User: How does a nanobody grip a surface where greasy helical side chains lie among charged ones, next to a loop? Covering the first kind risks burying the second without a partner. The target is DNAJC24 isoform 5 from Catarrhini.

Target sequence: MMAVEQMPKKDWYSILGADPSANISDLKQKYQKLILMYHPDKQSTDVPAGTVEECVQKFIEIDQAWKILGNEETKREYDLQRCGS

Starting nanobody: EVQLVESGGGLVQAGGSLRLFCAASGFTVSDVSIAWLRQAPGKRREWVALILRSGRIHYADSVKDRFTISRDNAKNTVSLQMNSLKPEDTAIYFCARLGPYTPLLWGQGTQVTVSS

Computed backbone of the complex, before any changes:
Amino acid sequence: MMAVEQMPKKDWYSILGADPSANISDLKQKYQKLILMYHPDKQSTDVPAGTVEECVQKFIEIDQAWKILGNEETKREYDLQRCGS
Amino acid sequence: EVQLVESGGGLVQAGGSLRLFCAASGFTVSDVSIAWLRQAPGKRREWVALILRSGRIHYADSVKDRFTISRDNAKNTVSLQMNSLKPEDTAIYFCARLGPYTPLLWGQGTQVTVSS
Repeated sequence: MMAVEQMPKKDWYSILGADPSANISDLKQKYQKLILMYHPDKQSTDVPAGTVEECVQKFIEIDQAWKILGNEETKREYDLQRCGS
Repeated sequence: EVQLVESGGGLVQAGGSLRLFCAASGFTVSDVSIAWLRQAPGKRREWVALILRSGRIHYADSVKDRFTISRDNAKNTVSLQMNSLKPEDTAIYFCARLGPYTPLLWGQGTQVTVSS
């Protein structure tokens, strides 16, 4: 829980930019594109943003989302909790 | 088999120092980017230090000038020297390999507890 808990908490589907009805194959595609986009090594080019630090944070969030949504059992458990809210 | 194993954690008084180690097997640490992350109770996992494949180093503002990441290619390890420790540095510390198309590879973590 971060100090920004006051804002609405994004769910793991929104972190991957995916519809909650997406299957694991679609989620994998989203994950792979996002990981490549935010990988710190890929930010070493001409981009002038103070963005390595921001990209590392996003990379970790994207990996955390995939840890839950990329496994059928953990995804099912998450989906049940999500619906019960 | 590919794994990372963290060690060197423990209990230390505020103002003290610890050195953490991350031993890699199944891959060469200089071929990849390695990060140290930490997770305090009730908080999300956050990065603290990063050494890129190129050798470029970045630190989170909260640890800058207190923590030093280094890579020992001969031992295939990455270390984190932590100086001037504060109670808010209390966390489980993980090293992670950042791969472009694979999930992060994490170790099991090593506990660091800083008492006041």

Model: It has to match nonpolar surfaces while leaving polar groups a partner or access to water. All structures and outcomes here are model predictions, with no experimental check. Numbering runs sequentially along each chain, not by an antibody scheme.

User: The opening round swaps L98→E and P100→L in the binder's CDR3. What happens?

Model: The modelled interaction gets weaker. Binder L98 lies against target H39, P40 and F59, with a backbone hydrogen bond to H39, while P100 only grazes the target. The variant has no reliable placement, so its contacts are unknown. A carboxylate plausibly suits those rings poorly. The starting design remains the current lead.

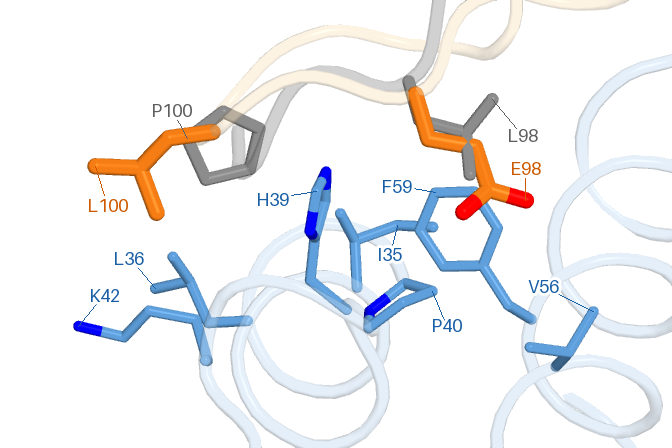
L98→E and P100→L near target H39, P40 and F59, with old side chains gray, new ones orange and target residues blue. Each close-up shows one of several predicted models, with close polar atoms joined by dashes; a bond that most other predictions lack is treated as absent in the text.

User: What about L98→G with its neighbor G99→A?

Model: This is a poorer predicted binder, and it is dropped. Glycine removes the side chain that covers target P40 and F59, and alanine adds a methyl where G99 skims target I35 and H39. No dependable pose emerges, so lost nonpolar contact is only a likely explanation.

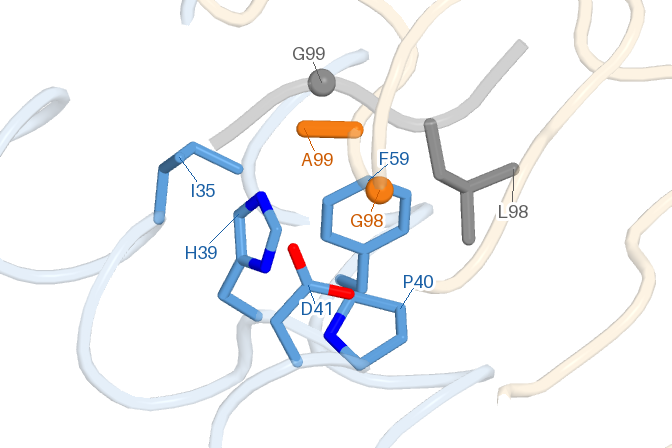
L98→G and G99→A beside target I35, H39, P40 and F59.

User: And L98→R with T102→S, also in CDR3?

Model: The pair is expected to reduce affinity, so the start stays. Binder T102 hardly meets target Y31, whereas arginine brings a charge to leucine's largely nonpolar site. That makes position 98 the likelier cause, though the model cannot place this variant with confidence.

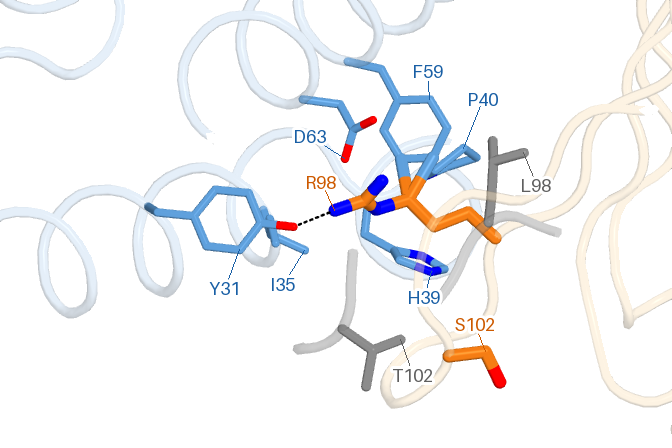
L98→R and T102→S with target Y31, H39, P40 and F59.

User: How do R53→N and R56→S in CDR2 fare?

Model: They are predicted to destabilize the complex and are not kept. Binder R53 just brushes target D41, and R56 has no consistent partner. With no trustworthy new pose, the contacts don't explain the loss, although removing positive charge might lessen attraction to D41.

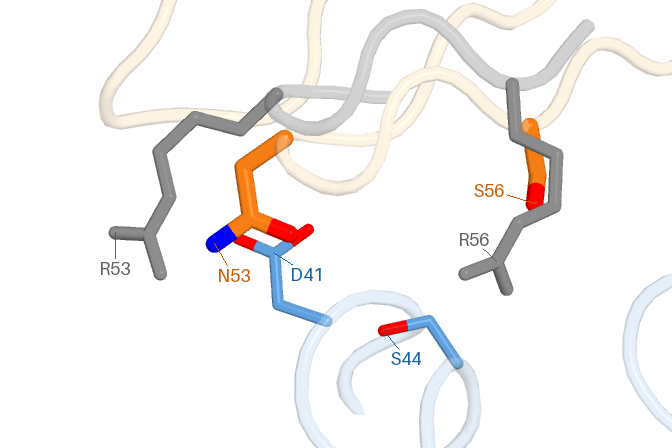
R53→N and R56→S near target D41 and S44.

User: Next come L52→K in CDR2 and P103→G in CDR3.

Model: The modelled interaction gets much stronger, making this the current lead. Binder K52 rests on target P40 as leucine does, and adds a hydrogen bond to its backbone: lysine offers both a nonpolar stem and a donor tip. G103 lightly touches target I35 and F59 as well as proline's neighbors Y31 and D63, perhaps because the freer loop settles differently. Binder D61 also nears the like-charged target E53. Neither swap can be credited alone.

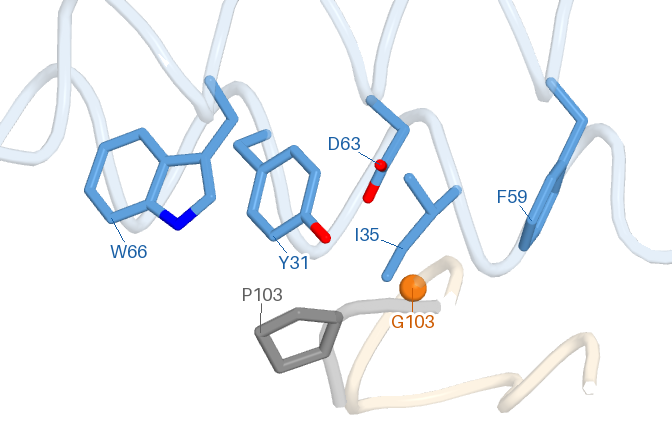
P103→G among target Y31, I35, F59 and D63.

User: What do P100→Y and G103→P do to that design?

Model: They give a far poorer predicted binder, so the current lead holds. Binder Y100 keeps proline's contacts with target H39 and K42, adds L36 and hydrogen-bonds to D41. But P103 only skims target Y31, and binder L104 loses target I60. Stiffening the loop may cost more than the tyrosine's new contacts return.

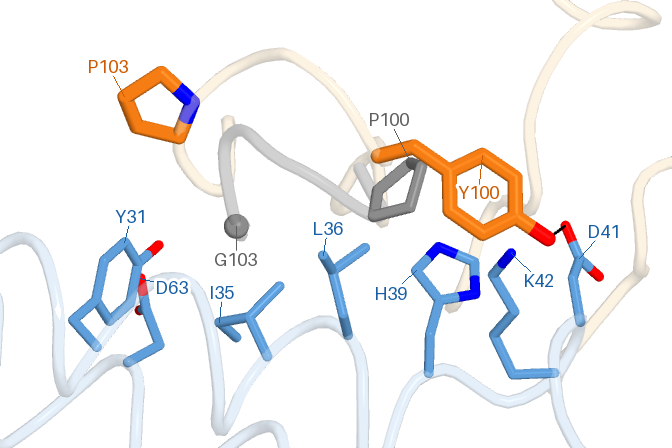
P100→Y and G103→P with target Y31, L36, H39, D41 and K42.

User: Suppose CDR3 takes aromatic rings, L98→F and G103→Y.

Model: Predicted affinity falls, and both are discarded. Binder F98 sits against target H39, P40 and F59 but lacks leucine's backbone hydrogen bond to H39. Y103 makes only glancing contact with target Y31 and D63. Binder P100 also leaves target H39, and binder Y101 leaves target L36, suggesting that the added bulk displaces the loop.

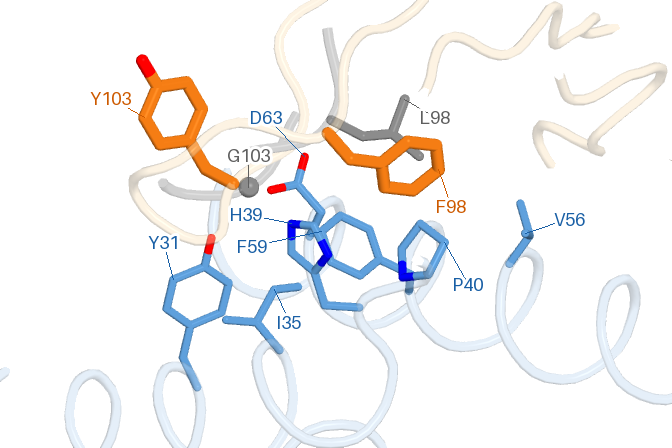
L98→F and G103→Y near target Y31, H39, P40, F59 and D63.

User: And G103→Y with K52→L instead?

Model: Relative to the current lead, the modelled interaction weakens, so K52 and G103 stay. Binder L52 still covers target P40 but has no side-chain donor for its backbone, and Y103 merely grazes target Y31. Binder G99 and T102 gain backbone hydrogen bonds to target H39 and Y31, yet binder L50 and P100 lose their packing on P40 and H39. Either swap could be responsible.

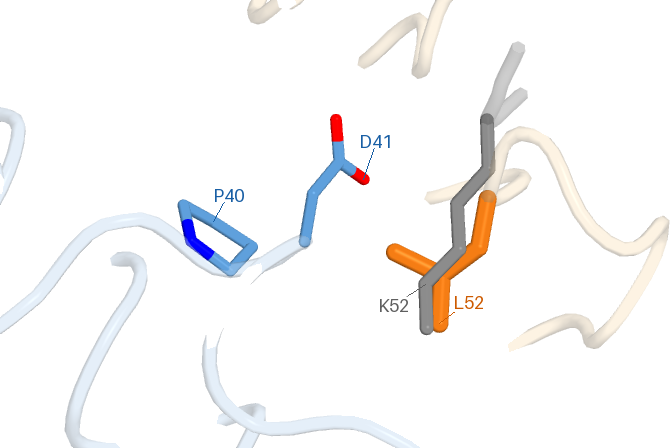
K52→L beside target P40 and D41.

User: What follows from P100→M and L104→V in CDR3?

Model: This pair is predicted to stabilize the complex and becomes the current lead. Flexible, nonpolar M100 retains target H39 and K42 and reaches L36, which binder Y101 gives up. V104 keeps leucine's contacts with target F59, I60 and D63, and its backbone now hydrogen-bonds to K67 as well as D63. The shorter side chain may let the backbone approach that helix. Binder L98 also gains target V56, and binder D61 moves away from target E53.

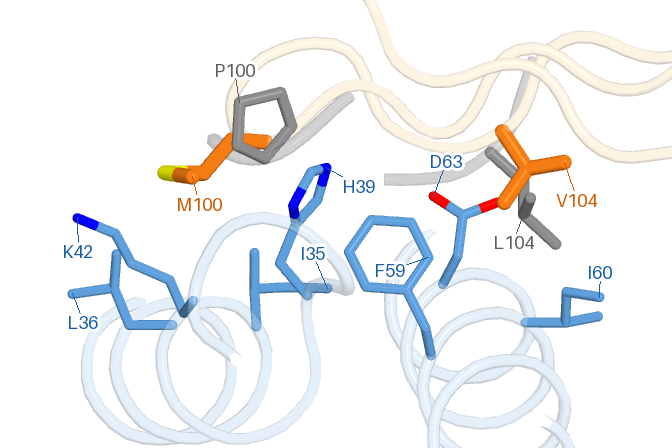
L104→V and P100→M with target L36, H39, K42, F59, I60 and D63.

User: How about H58→W in CDR2 with V104→R?

Model: Expected affinity drops sharply, and the pair is set aside. Binder H58 leans on target V52, and V104 fits against target F59 and I60. The variant has no credible pose. Tryptophan could crowd its site, or arginine could spoil a nonpolar contact.

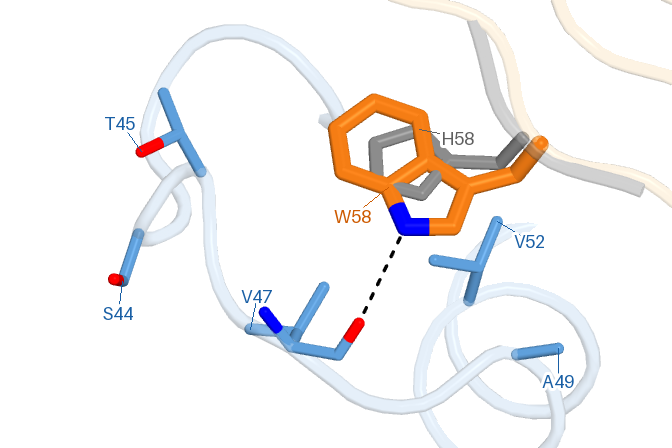
H58→W near target T45, V47, A49 and V52.

User: What if V104→R comes with R53→K?

Model: It too is a much poorer predicted binder, without a settled pose, and the current lead is unchanged. Lysine preserves the charge at binder position 53, which only brushes target D41, so suspicion falls on the arginine shared by both rounds. Although target D63 offers an opposite charge, a long cation probably fits badly beside F59, I60 and the positive K67.

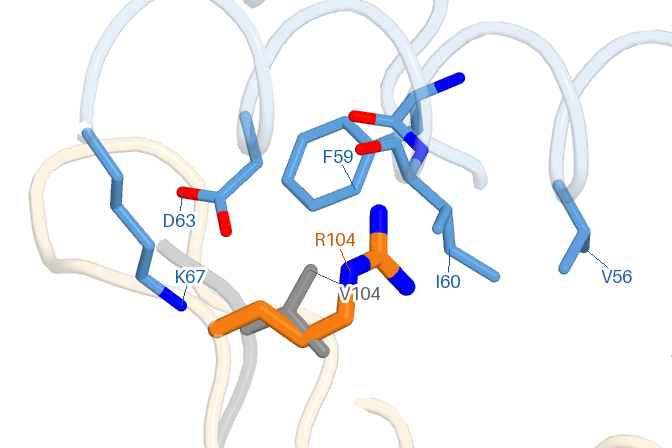
V104→R, laid onto the earlier design's pose, beside target F59, I60, D63 and K67.

User: Now take L98→W and G103→Q.

Model: The prediction is a strongly destabilized complex, so neither carries forward. Binder L98 nestles against target P40, V56 and F59, while G103 sits lightly by target Y31 and D63. Both replacements are larger and may not fit, but the placement is too uncertain to show a clash.

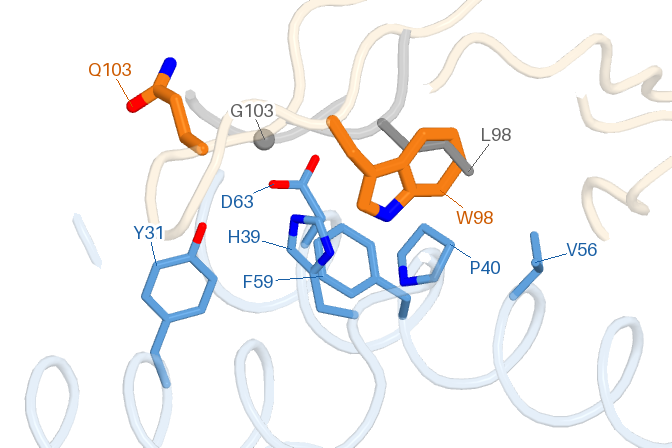
L98→W and G103→Q with target Y31, P40, V56, F59 and D63.

User: What about V32→T in CDR1 and G99→D in CDR3?

Model: These swaps are expected to enhance affinity, giving a new current lead. Their own contacts explain little: binder position 32 has no stable partner before or after, and D99 skims target H39 and F59 as glycine does, plus I35. Elsewhere, the backbones of binder T102 and G103 gain hydrogen bonds to target Y31, so the benefit may come through the shape of CDR3.

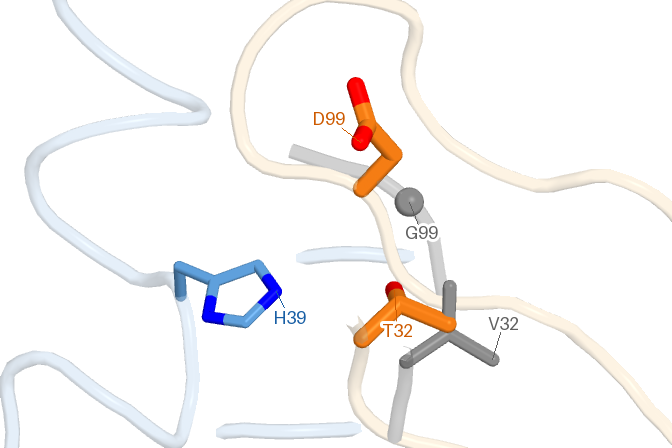
G99→D and V32→T, shown with target H39.

User: Where do L50→E and R56→L in CDR2 leave things?

Model: With a weaker modelled interaction and the same current lead. Binder L56 gains real contact with target T45, which arginine only grazes. However, E50 loses leucine's snug fit on target P40, probably because a carboxylate is a poor partner for a proline ring. CDR3 also loses backbone hydrogen bonds to target H39 and Y31, and binder M100 leaves target K42.

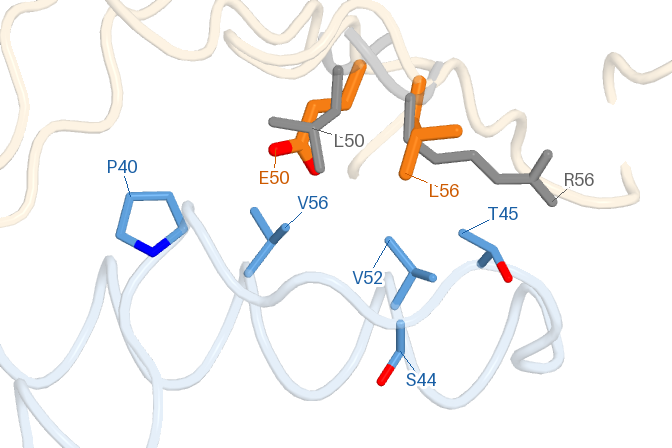
L50→E and R56→L near target P40, T45, V52 and V56.

User: And Y59→I in CDR2 together with G103→N?

Model: Predicted binding is far weaker, so both are dropped. Binder position 59 hardly touches target A49 either way. N103 hydrogen-bonds to target D63 and lies against K67, but the backbone bonds from positions 102 and 103 to target Y31 disappear. Binder V104 also loses target I60 and its bond to K67. The new side-chain contacts seem to come at the expense of the loop's fit.

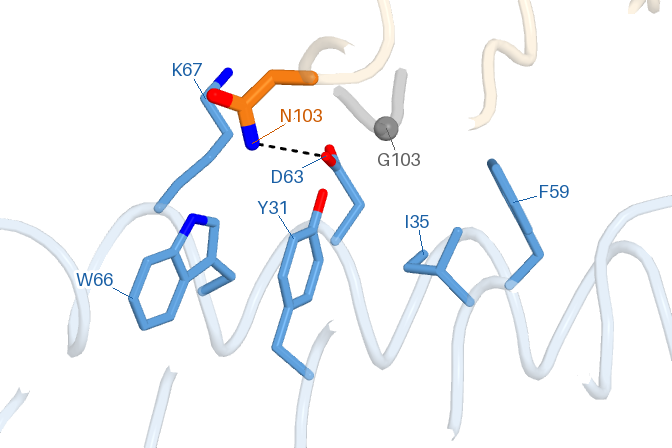
G103→N among target Y31, F59, D63 and K67.

User: What is the result of L50→V with L98→P?

Model: The pair is predicted to destabilize the complex greatly and is not kept. Both binder leucines cover target P40. Valine has less reach, while proline restricts the backbone and lacks an amide hydrogen, which could disturb the bond to target H39. No convincing pose is available to test either idea.

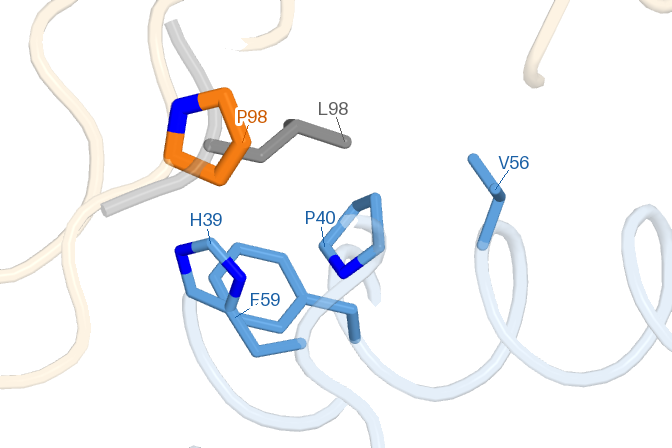
L98→P beside target H39, P40, V56 and F59.

User: Which design is best overall, and what does this target want?

Model: The best carries V32→T, L52→K, G99→D, P100→M, P103→G and L104→V. It is a far better predicted binder than the start, with a moderately confident interface.

Final nanobody: EVQLVESGGGLVQAGGSLRLFCAASGFTVSDTSIAWLRQAPGKRREWVALIKRSGRIHYADSVKDRFTISRDNAKNTVSLQMNSLKPEDTAIYFCARLDMYTGVLWGQGTQVTVSS

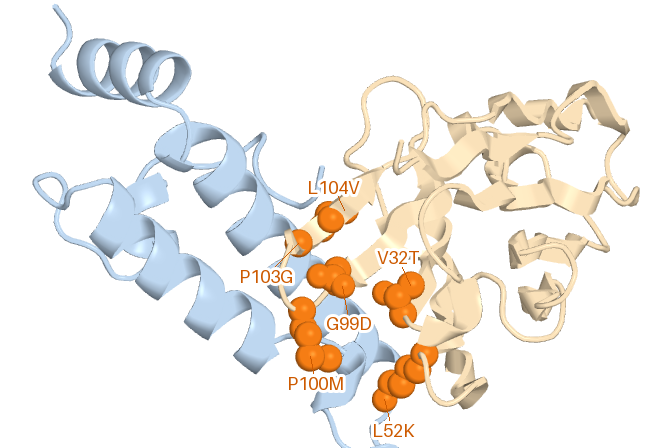
The whole final complex, with the target pale blue, the binder pale orange and side chains that differ from the start as orange spheres.

The predictions favor nonpolar cover for target P40, V56, F59 and I60, bordered by hydrogen bonds. On the binder, that means leucines at 50 and 98, a compact valine at 104, and framework L37, W47 and W106 against the helix running from target V52 to I60. Binder K52 both covers P40 and bonds to its backbone, S33 bonds to target D41, and flexible M100 spans target L36, H39 and K42. Glycine at 103 appears to let the CDR3 backbone meet target Y31, D63 and K67.

Since swaps come in pairs, single-position preferences remain inferences. Still, the predictions argue against charge at binder positions 50, 98 and 104, against glycine, proline or aromatic rings at 98, and against added bulk or rigidity at 103. They favor preserving the fit of the whole loop over gaining an isolated side-chain contact.